Interviewer: The target is a LuxR family transcriptional regulator from Alcaligenaceae, possibly just one domain of it. Its sequence is: MADIQHPASSLFSALTPRERDVMDYVARGKPNKIIAAELGVSQRTIEAHRARIFQKMQVRNAVELAHCVLAQRS

The binder is a nanobody, numbered sequentially rather than by an antibody scheme, and it starts as: QWQLVESGGGLVQAGGSLRLSCTASGFTSSIDLAGWYRQTAGNEREWVAFIISDGTTEYADSVKGRFTISRDNAKNTVYLQMNSLKPEDTAVYYCAALFSGRTRASWGQGTPVTVSS

The two are predicted to dock like this:
Amino acid sequence: MADIQHPASSLFSALTPRERDVMDYVARGKPNKIIAAELGVSQRTIEAHRARIFQKMQVRNAVELAHCVLAQRS
Amino acid sequence: QWQLVESGGGLVQAGGSLRLSCTASGFTSSIDLAGWYRQTAGNEREWVAFIISDGTTEYADSVKGRFTISRDNAKNTVYLQMNSLKPEDTAVYYCAALFSGRTRASWGQGTPVTVSS
């Protein structure tokens, strides 16, 4: 786990509904091209959402994000 | 009904190896995301290893080079091969999996591992 000490559940509340949709794809390892096609937006839009999601969730990459999603059961 | 079941834990001497298994029983969708965690008494669960649907793996720094996560899709099973075990690896090990079509992960009940010197 990265150096994150915040409860993951409270950080999830800072995400917009669209960011939550994108996060669910990113955490599952979907490439940006597939996410963009599924959501009907450009890959550049997905890249912007990923950056904001990582910042809000205080993670550095998709693997750390996936960990937060796995842990949210608590 | 289905559940995640960990197995393969036990007592082992330092330097030894164990292979943990985590099997989803019953009818389930495919595993999109799976991980192993461990917990010692009085502490929060610590992430150990992670595997996603495309085969990408990651490991906590404390276990890199010693532990390997893998998956057998035909058996709906995730493994953790633990080599060069140290006393500080002593913990209850839990698996978690996020299945396609589910929004929250499922957790196993845990399998204890004790590494003695």

Which site are we considering?

Designer: A mostly helical surface around target residues A27 to K30 and N61 to R73, plus I4 to H6 in a loop. Structures and outcomes alike are computed, with each effect judged by how a structure prediction model scores the interface, and nothing measured in a lab.

Interviewer: The first variant is R102K/S106T, in the binder's CDR3 loop. What do the original residues touch?

Designer: That is unknown, because the starting design has no reliable placement on the target. Predicted affinity is essentially unchanged. These conservative mutations leave the placement uncertain, and the start remains the running best.

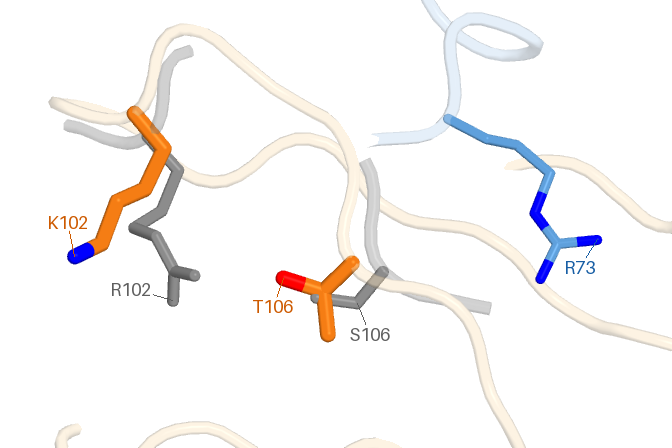
R102K/S106T near target R73, with old side chains gray, new ones orange and target residues blue. Each close-up shows one of several predicted models, with close polar atoms joined by dashes; the description keeps to bonds found in a majority of the models.

Interviewer: What about L33W/S106Q, in CDR1 and CDR3?

Designer: The original contacts are again unknown. The modelled interaction gets weaker. Both side chains grow, but without a dependable structure I cannot say why the pair loses.

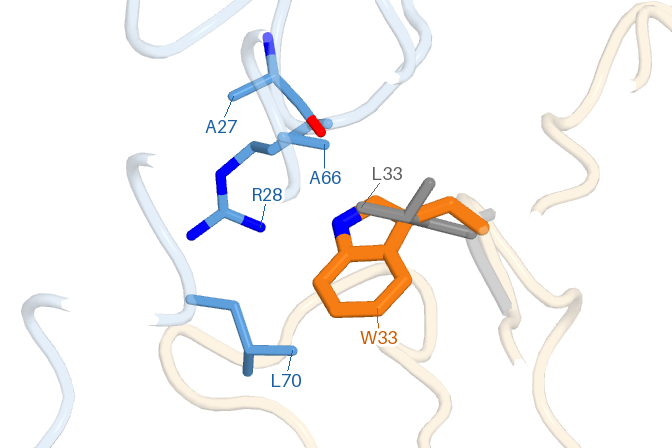
L33W with target A27, R28, A66 and L70, the old binder overlaid on the new pose.

Interviewer: And I52S/L98D, in CDR2 and CDR3?

Designer: These replace two hydrophobic residues with no established partners. The variant is inferior by the score. Losing nonpolar surface may matter, though the placement stays unresolved.

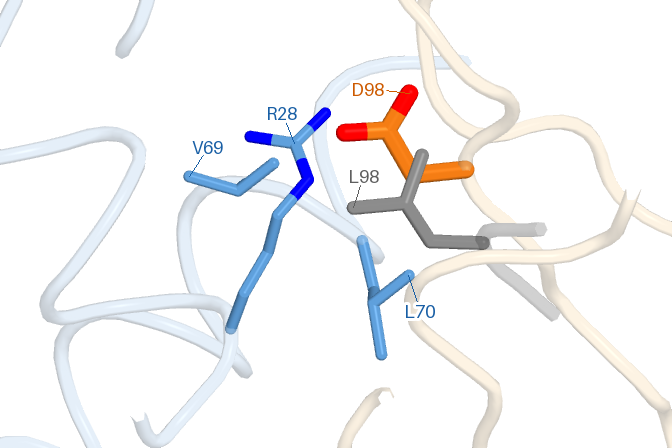
L98D with target R28, V69 and L70.

Interviewer: How does L33I/A105V fare, in CDR1 and CDR3?

Designer: From that same uncertain start, predicted affinity increases greatly, making this the running best. A defined complex appears: I33 rests against target A27, R28, A66 and L70, and V105 against L70 and R73. Both branched side chains plausibly suit the nonpolar patch around L70, but neither can take sole credit.

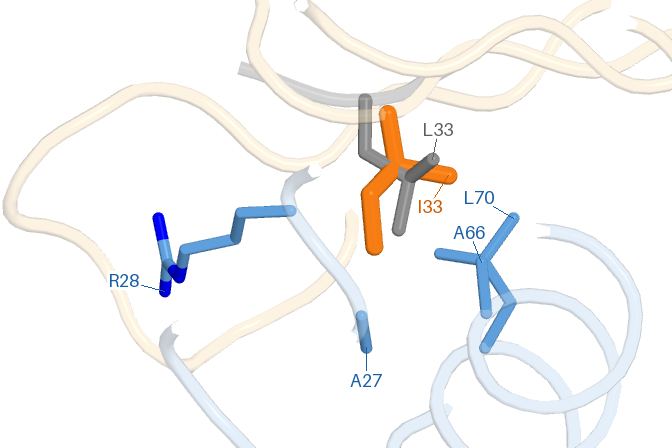
L33I with target A27, R28, A66 and L70.

Interviewer: On that background, what does D32E/S53D do?

Designer: D32 in CDR1 forms salt bridges with target R28 and K30, while S53 in CDR2 hydrogen-bonds to the backbone of R28 and G29. The pair is predicted to impair binding severely, and the placement becomes unreliable. A negative charge at 53 may sit poorly beside backbone carbonyls, though the longer glutamate could contribute.

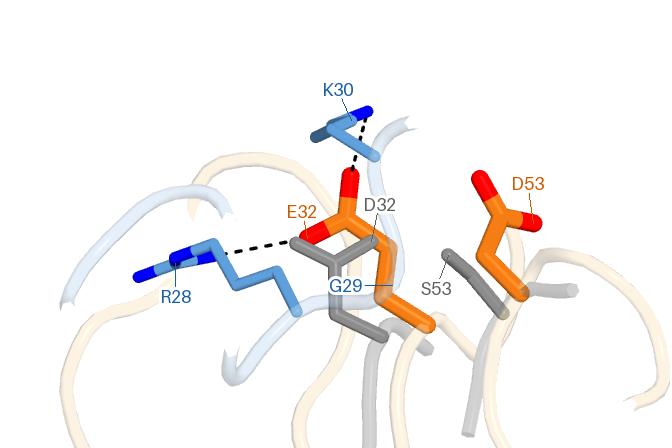
D32E/S53D with target R28, G29 and K30.

Interviewer: What happens with T56S?

Designer: T56, in CDR2, lies against target V63. The modelled interaction gets stronger, so S56 is carried forward. Serine keeps that contact with one methyl group fewer. It may fit more easily, but the contacts alone don't explain the gain.

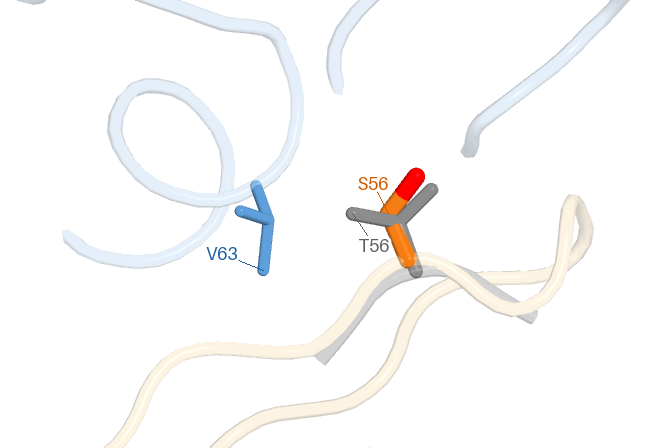
T56S beside target V63.

Interviewer: And F50L/S56Y, both in CDR2?

Designer: F50 leans on target H67 and L70, and S56 on V63. Predicted affinity decreases. L50 keeps both partners and adds A66, whereas Y56 only grazes V63. Tyrosine may be too bulky to settle there, although its effect isn't isolated.

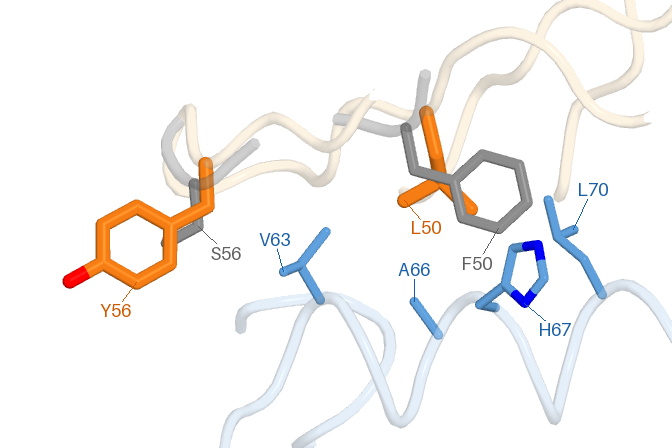
F50L/S56Y with target V63, A66, H67 and L70.

Interviewer: What does I33W/V105D give?

Designer: I33 covers target A27, R28, A66 and L70, while V105 meets L70, R73 and S74. This variant is far inferior by the score. W33 retains only L70, and D105 trades its packing for a salt bridge to R73. The binder's backbone gains a hydrogen bond from T103 to R73 but loses one from F99 to R28. The new polar contacts apparently cannot replace the lost fit.

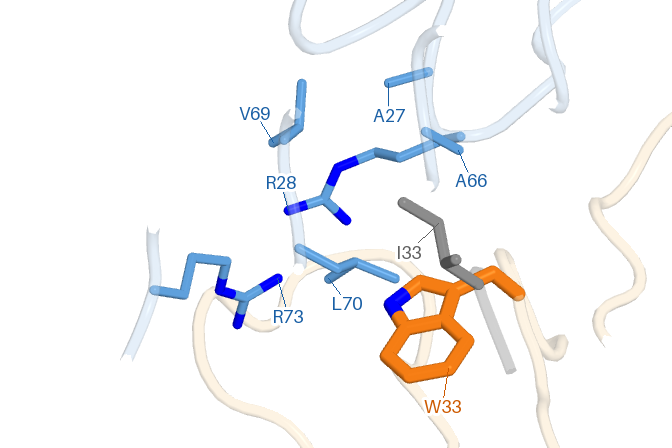
I33W with target A27, R28, A66, L70 and R73.

Interviewer: How about I52E/L98M?

Designer: I52 nestles against target G29, A62 and V63, and L98 against R28. The modelled interaction gets much weaker, with no trustworthy placement. Burying a charge on that uncharged patch is a likely cost, though methionine may share the blame.

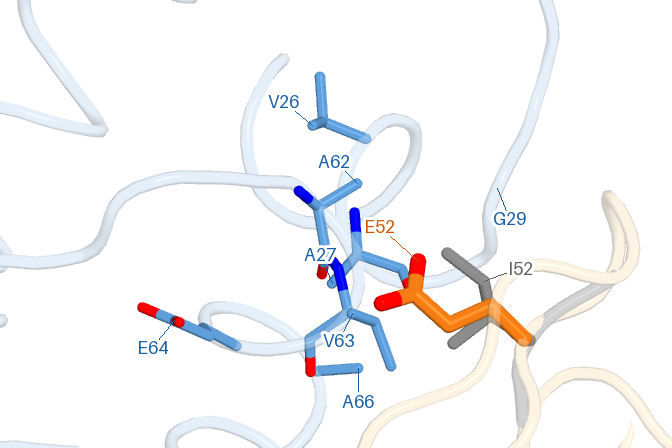
I52E overlaid on the earlier pose, with target G29, A62, V63 and E64.

Interviewer: And I52V/F99W?

Designer: I52 has those same partners, and F99 in CDR3 makes a backbone hydrogen bond to target R28. Predicted affinity decreases sharply. W99 keeps its bond, but V52 now touches R28 instead. Binder S53 loses its backbone-to-backbone bond with R28, while framework Y37 picks up target L70. This suggests a shifted interface, which either mutation could cause.

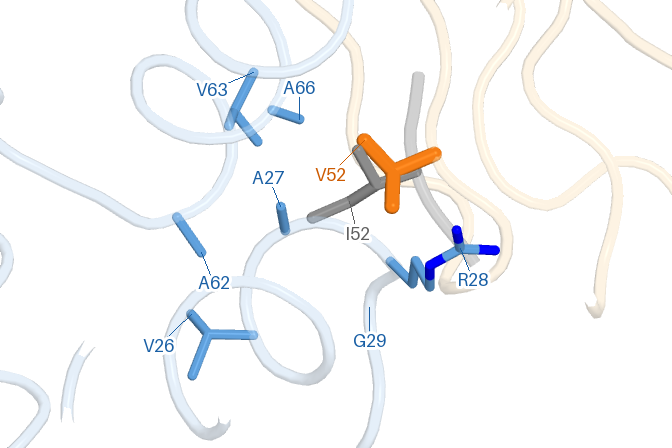
I52V with target R28, G29, A62 and V63.

Interviewer: What comes of I33G/D54S?

Designer: I33 sits on the target patch between A27 and L70, and D54 in CDR2 touches G29. Together the mutations are predicted to diminish binding greatly, and the model cannot place the binder with confidence. Glycine offers the patch no side chain and may loosen CDR1, but D54S could also matter.

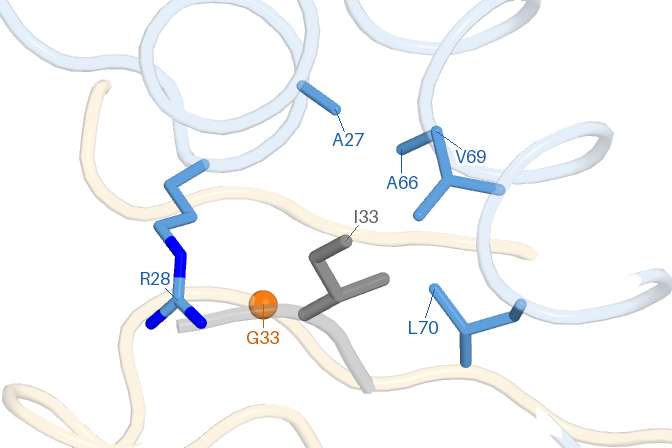
I33G with target A27, R28, A66, V69 and L70.

Interviewer: What about F99L alone?

Designer: F99 holds target R28 through its backbone. The modelled interaction stays about level, so the running best keeps phenylalanine. Leucine makes the same bond, which probably depends little on the side chain.

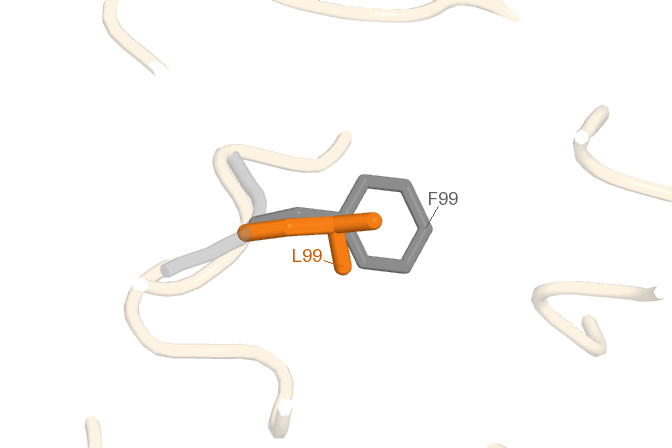
F99L, with no target residue close enough to draw.

Interviewer: And D32E/S100V?

Designer: D32 pairs with target R28 and K30, both of which S100 in CDR3 just brushes. The variant is inferior by the score. E32 keeps both salt bridges and V100 skims only R28, so the contacts offer little explanation. Both variants containing D32E lose, hinting that the shorter aspartate fits better.

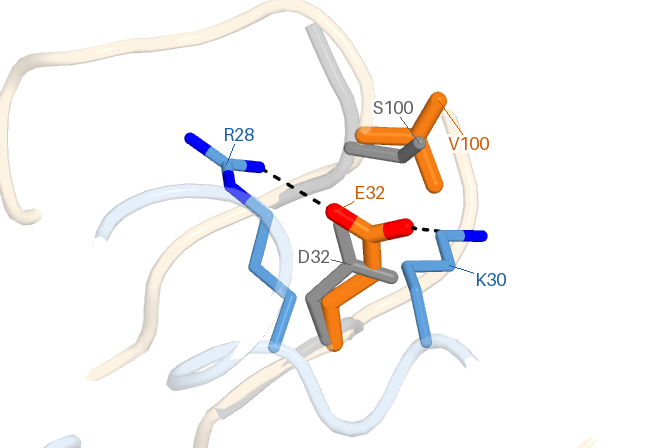
D32E/S100V with target R28 and K30.

Interviewer: How does I33K fare?

Designer: I33 contacts target A27, R28, A66 and L70. This single mutation is predicted to impair binding severely, leaving no credible placement. Lysine probably brings too long a side chain into a largely nonpolar space, along with a positive charge near R28.

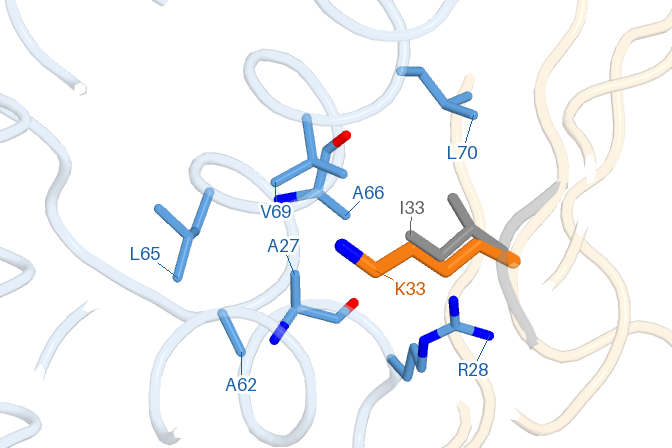
I33K overlaid on the earlier pose, with target A27, R28, A66 and L70.

Interviewer: How does I33S/F50V fare?

Designer: I33 occupies that same patch, and F50 lies on target H67 and L70. The pair is predicted to boost binding and becomes the running best. S33 hydrogen-bonds to the backbone of target A27, and V50 adds V63 to its partners. Binder Y37 now packs and hydrogen-bonds with H67, while D54 releases target G29 and V105 releases R73 and S74. Smaller side chains may let the nanobody reseat, with serine supplying a bond that glycine cannot, but the credit belongs to the pair.

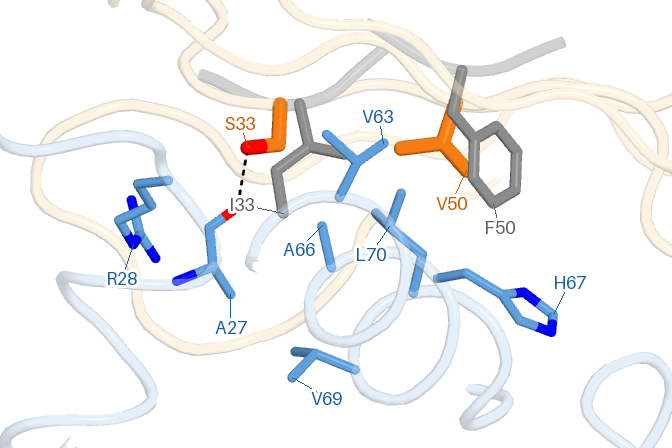
I33S/F50V with target A27, V63, H67 and L70.

Interviewer: From there, what does G35N/R102W do?

Designer: G35 in CDR1 lightly touches target L70, and R102 makes a backbone hydrogen bond to R28. Predicted affinity decreases steeply, and the placement turns uncertain. There may be no room for a side chain at 35, or tryptophan may disturb CDR3.

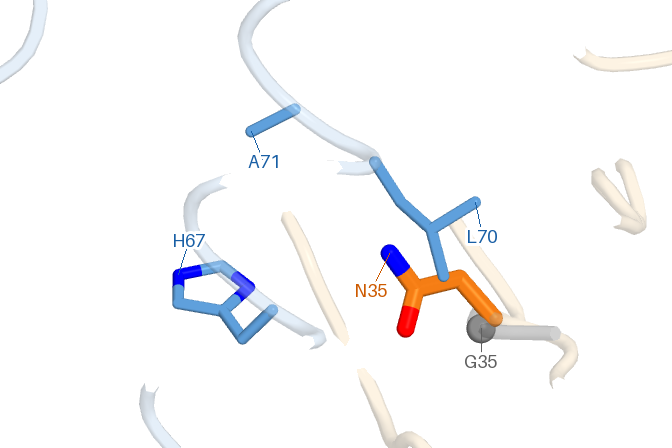
G35N with target H67, L70 and A71.

Interviewer: And I52F/R104S?

Designer: I52 fits against target G29, A62 and V63, while R104 in CDR3 has no consistent partner. The modelled interaction gets far weaker, with no reliable complex. The ring may overfill the space at 52, though R104 could help shape its own loop.

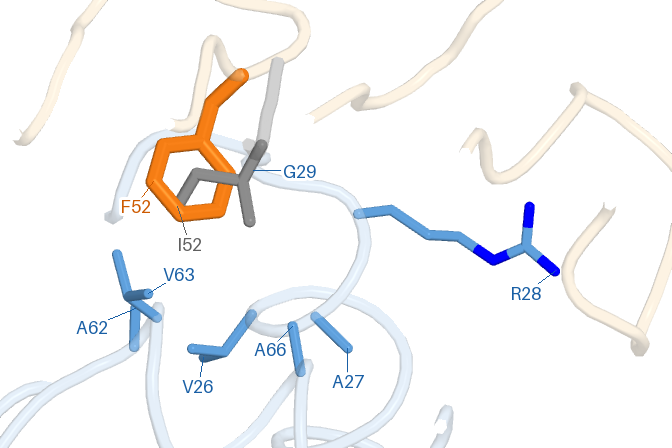
I52F with target G29, A62, V63 and A66.

Interviewer: What about T57M/V105L?

Designer: T57 in CDR2 grazes target V63, and V105 rests on L70. The pair is predicted to diminish binding. M57 still hardly reaches V63, while L105 adds R73. Binder W107 gains target S74, and binder R45 no longer sits near the like-charged R73. These changes look helpful, so they don't explain the loss.

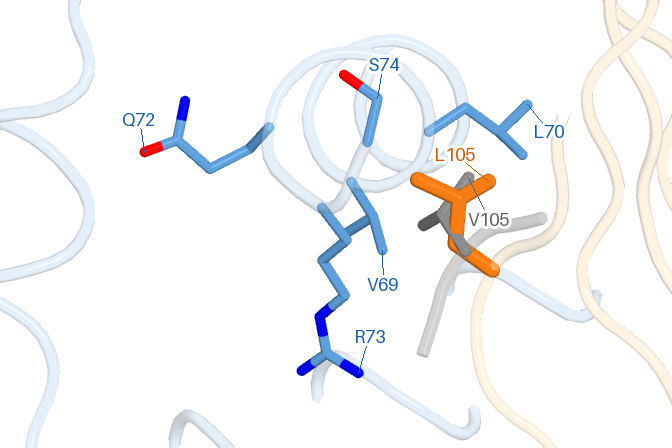
V105L with target V69, L70, Q72, R73 and S74.

Interviewer: And V105L by itself?

Designer: Again valine starts on target L70. The variant is far inferior by the score. Leucine still touches L70, so I infer that valine's compact shape matters. The milder loss alongside T57M could mean methionine compensates somewhat, though no contact of its own shows how.

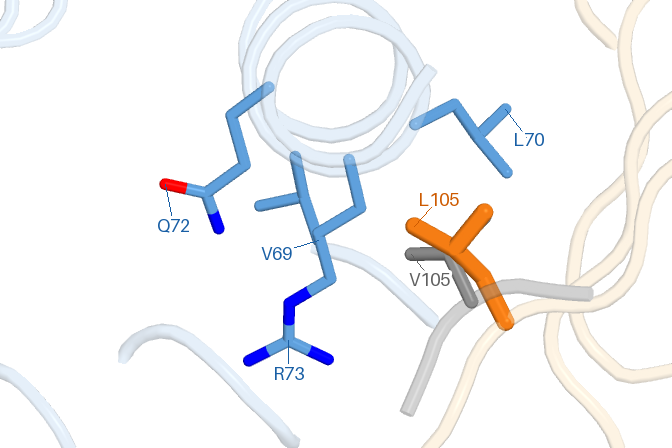
V105L with target V69, L70, Q72 and R73.

Interviewer: Which design comes out best overall?

Designer: The one carrying L33S/F50V/T56S/A105V relative to the start. It is far superior by the score, with a confidently predicted interface. Its sequence is: QWQLVESGGGLVQAGGSLRLSCTASGFTSSIDSAGWYRQTAGNEREWVAVIISDGSTEYADSVKGRFTISRDNAKNTVYLQMNSLKPEDTAVYYCAALFSGRTRVSWGQGTPVTVSS

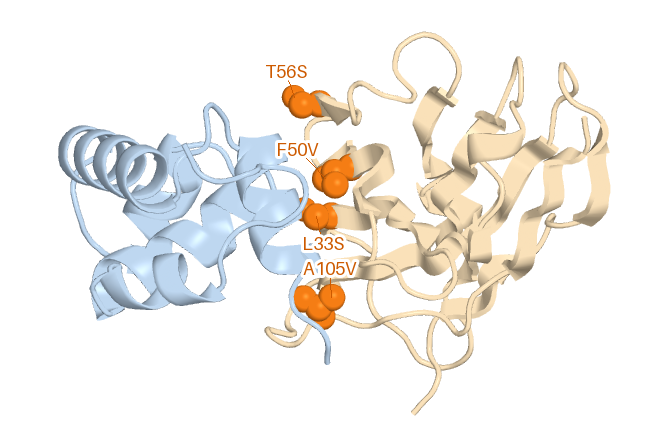
The final complex, with the target pale blue, the binder pale orange and side chains that differ from the start as orange spheres.

Interviewer: So what does this target want from a binder?

Designer: Around target A27 to K30, the predictions favor polar partners. Binder D32 supplies a negative charge for R28 and K30, serines at 33 and 53 bond to the target backbone, and F99 and R102 hold R28 through their own backbones. Isoleucine also serves at 33, but serine paired with V50 scores better.

Along the target helix bearing V63 and L70, they favor closely fitted hydrophobic residues: binder V50, I52, L98 and V105, with a small serine at 56. The framework contributes too, with Y37 on target H67 and L70, and W47 on I4, Q5 and H67.

The clearest things to avoid are lysine at 33 and leucine at 105, each predicted to impair binding greatly on its own. Evidence from paired mutations is less certain, but it argues against replacing I52, putting tryptophan or glycine at 33, adding negative charge at 53 or 105, and enlarging positions 32, 35 or 56.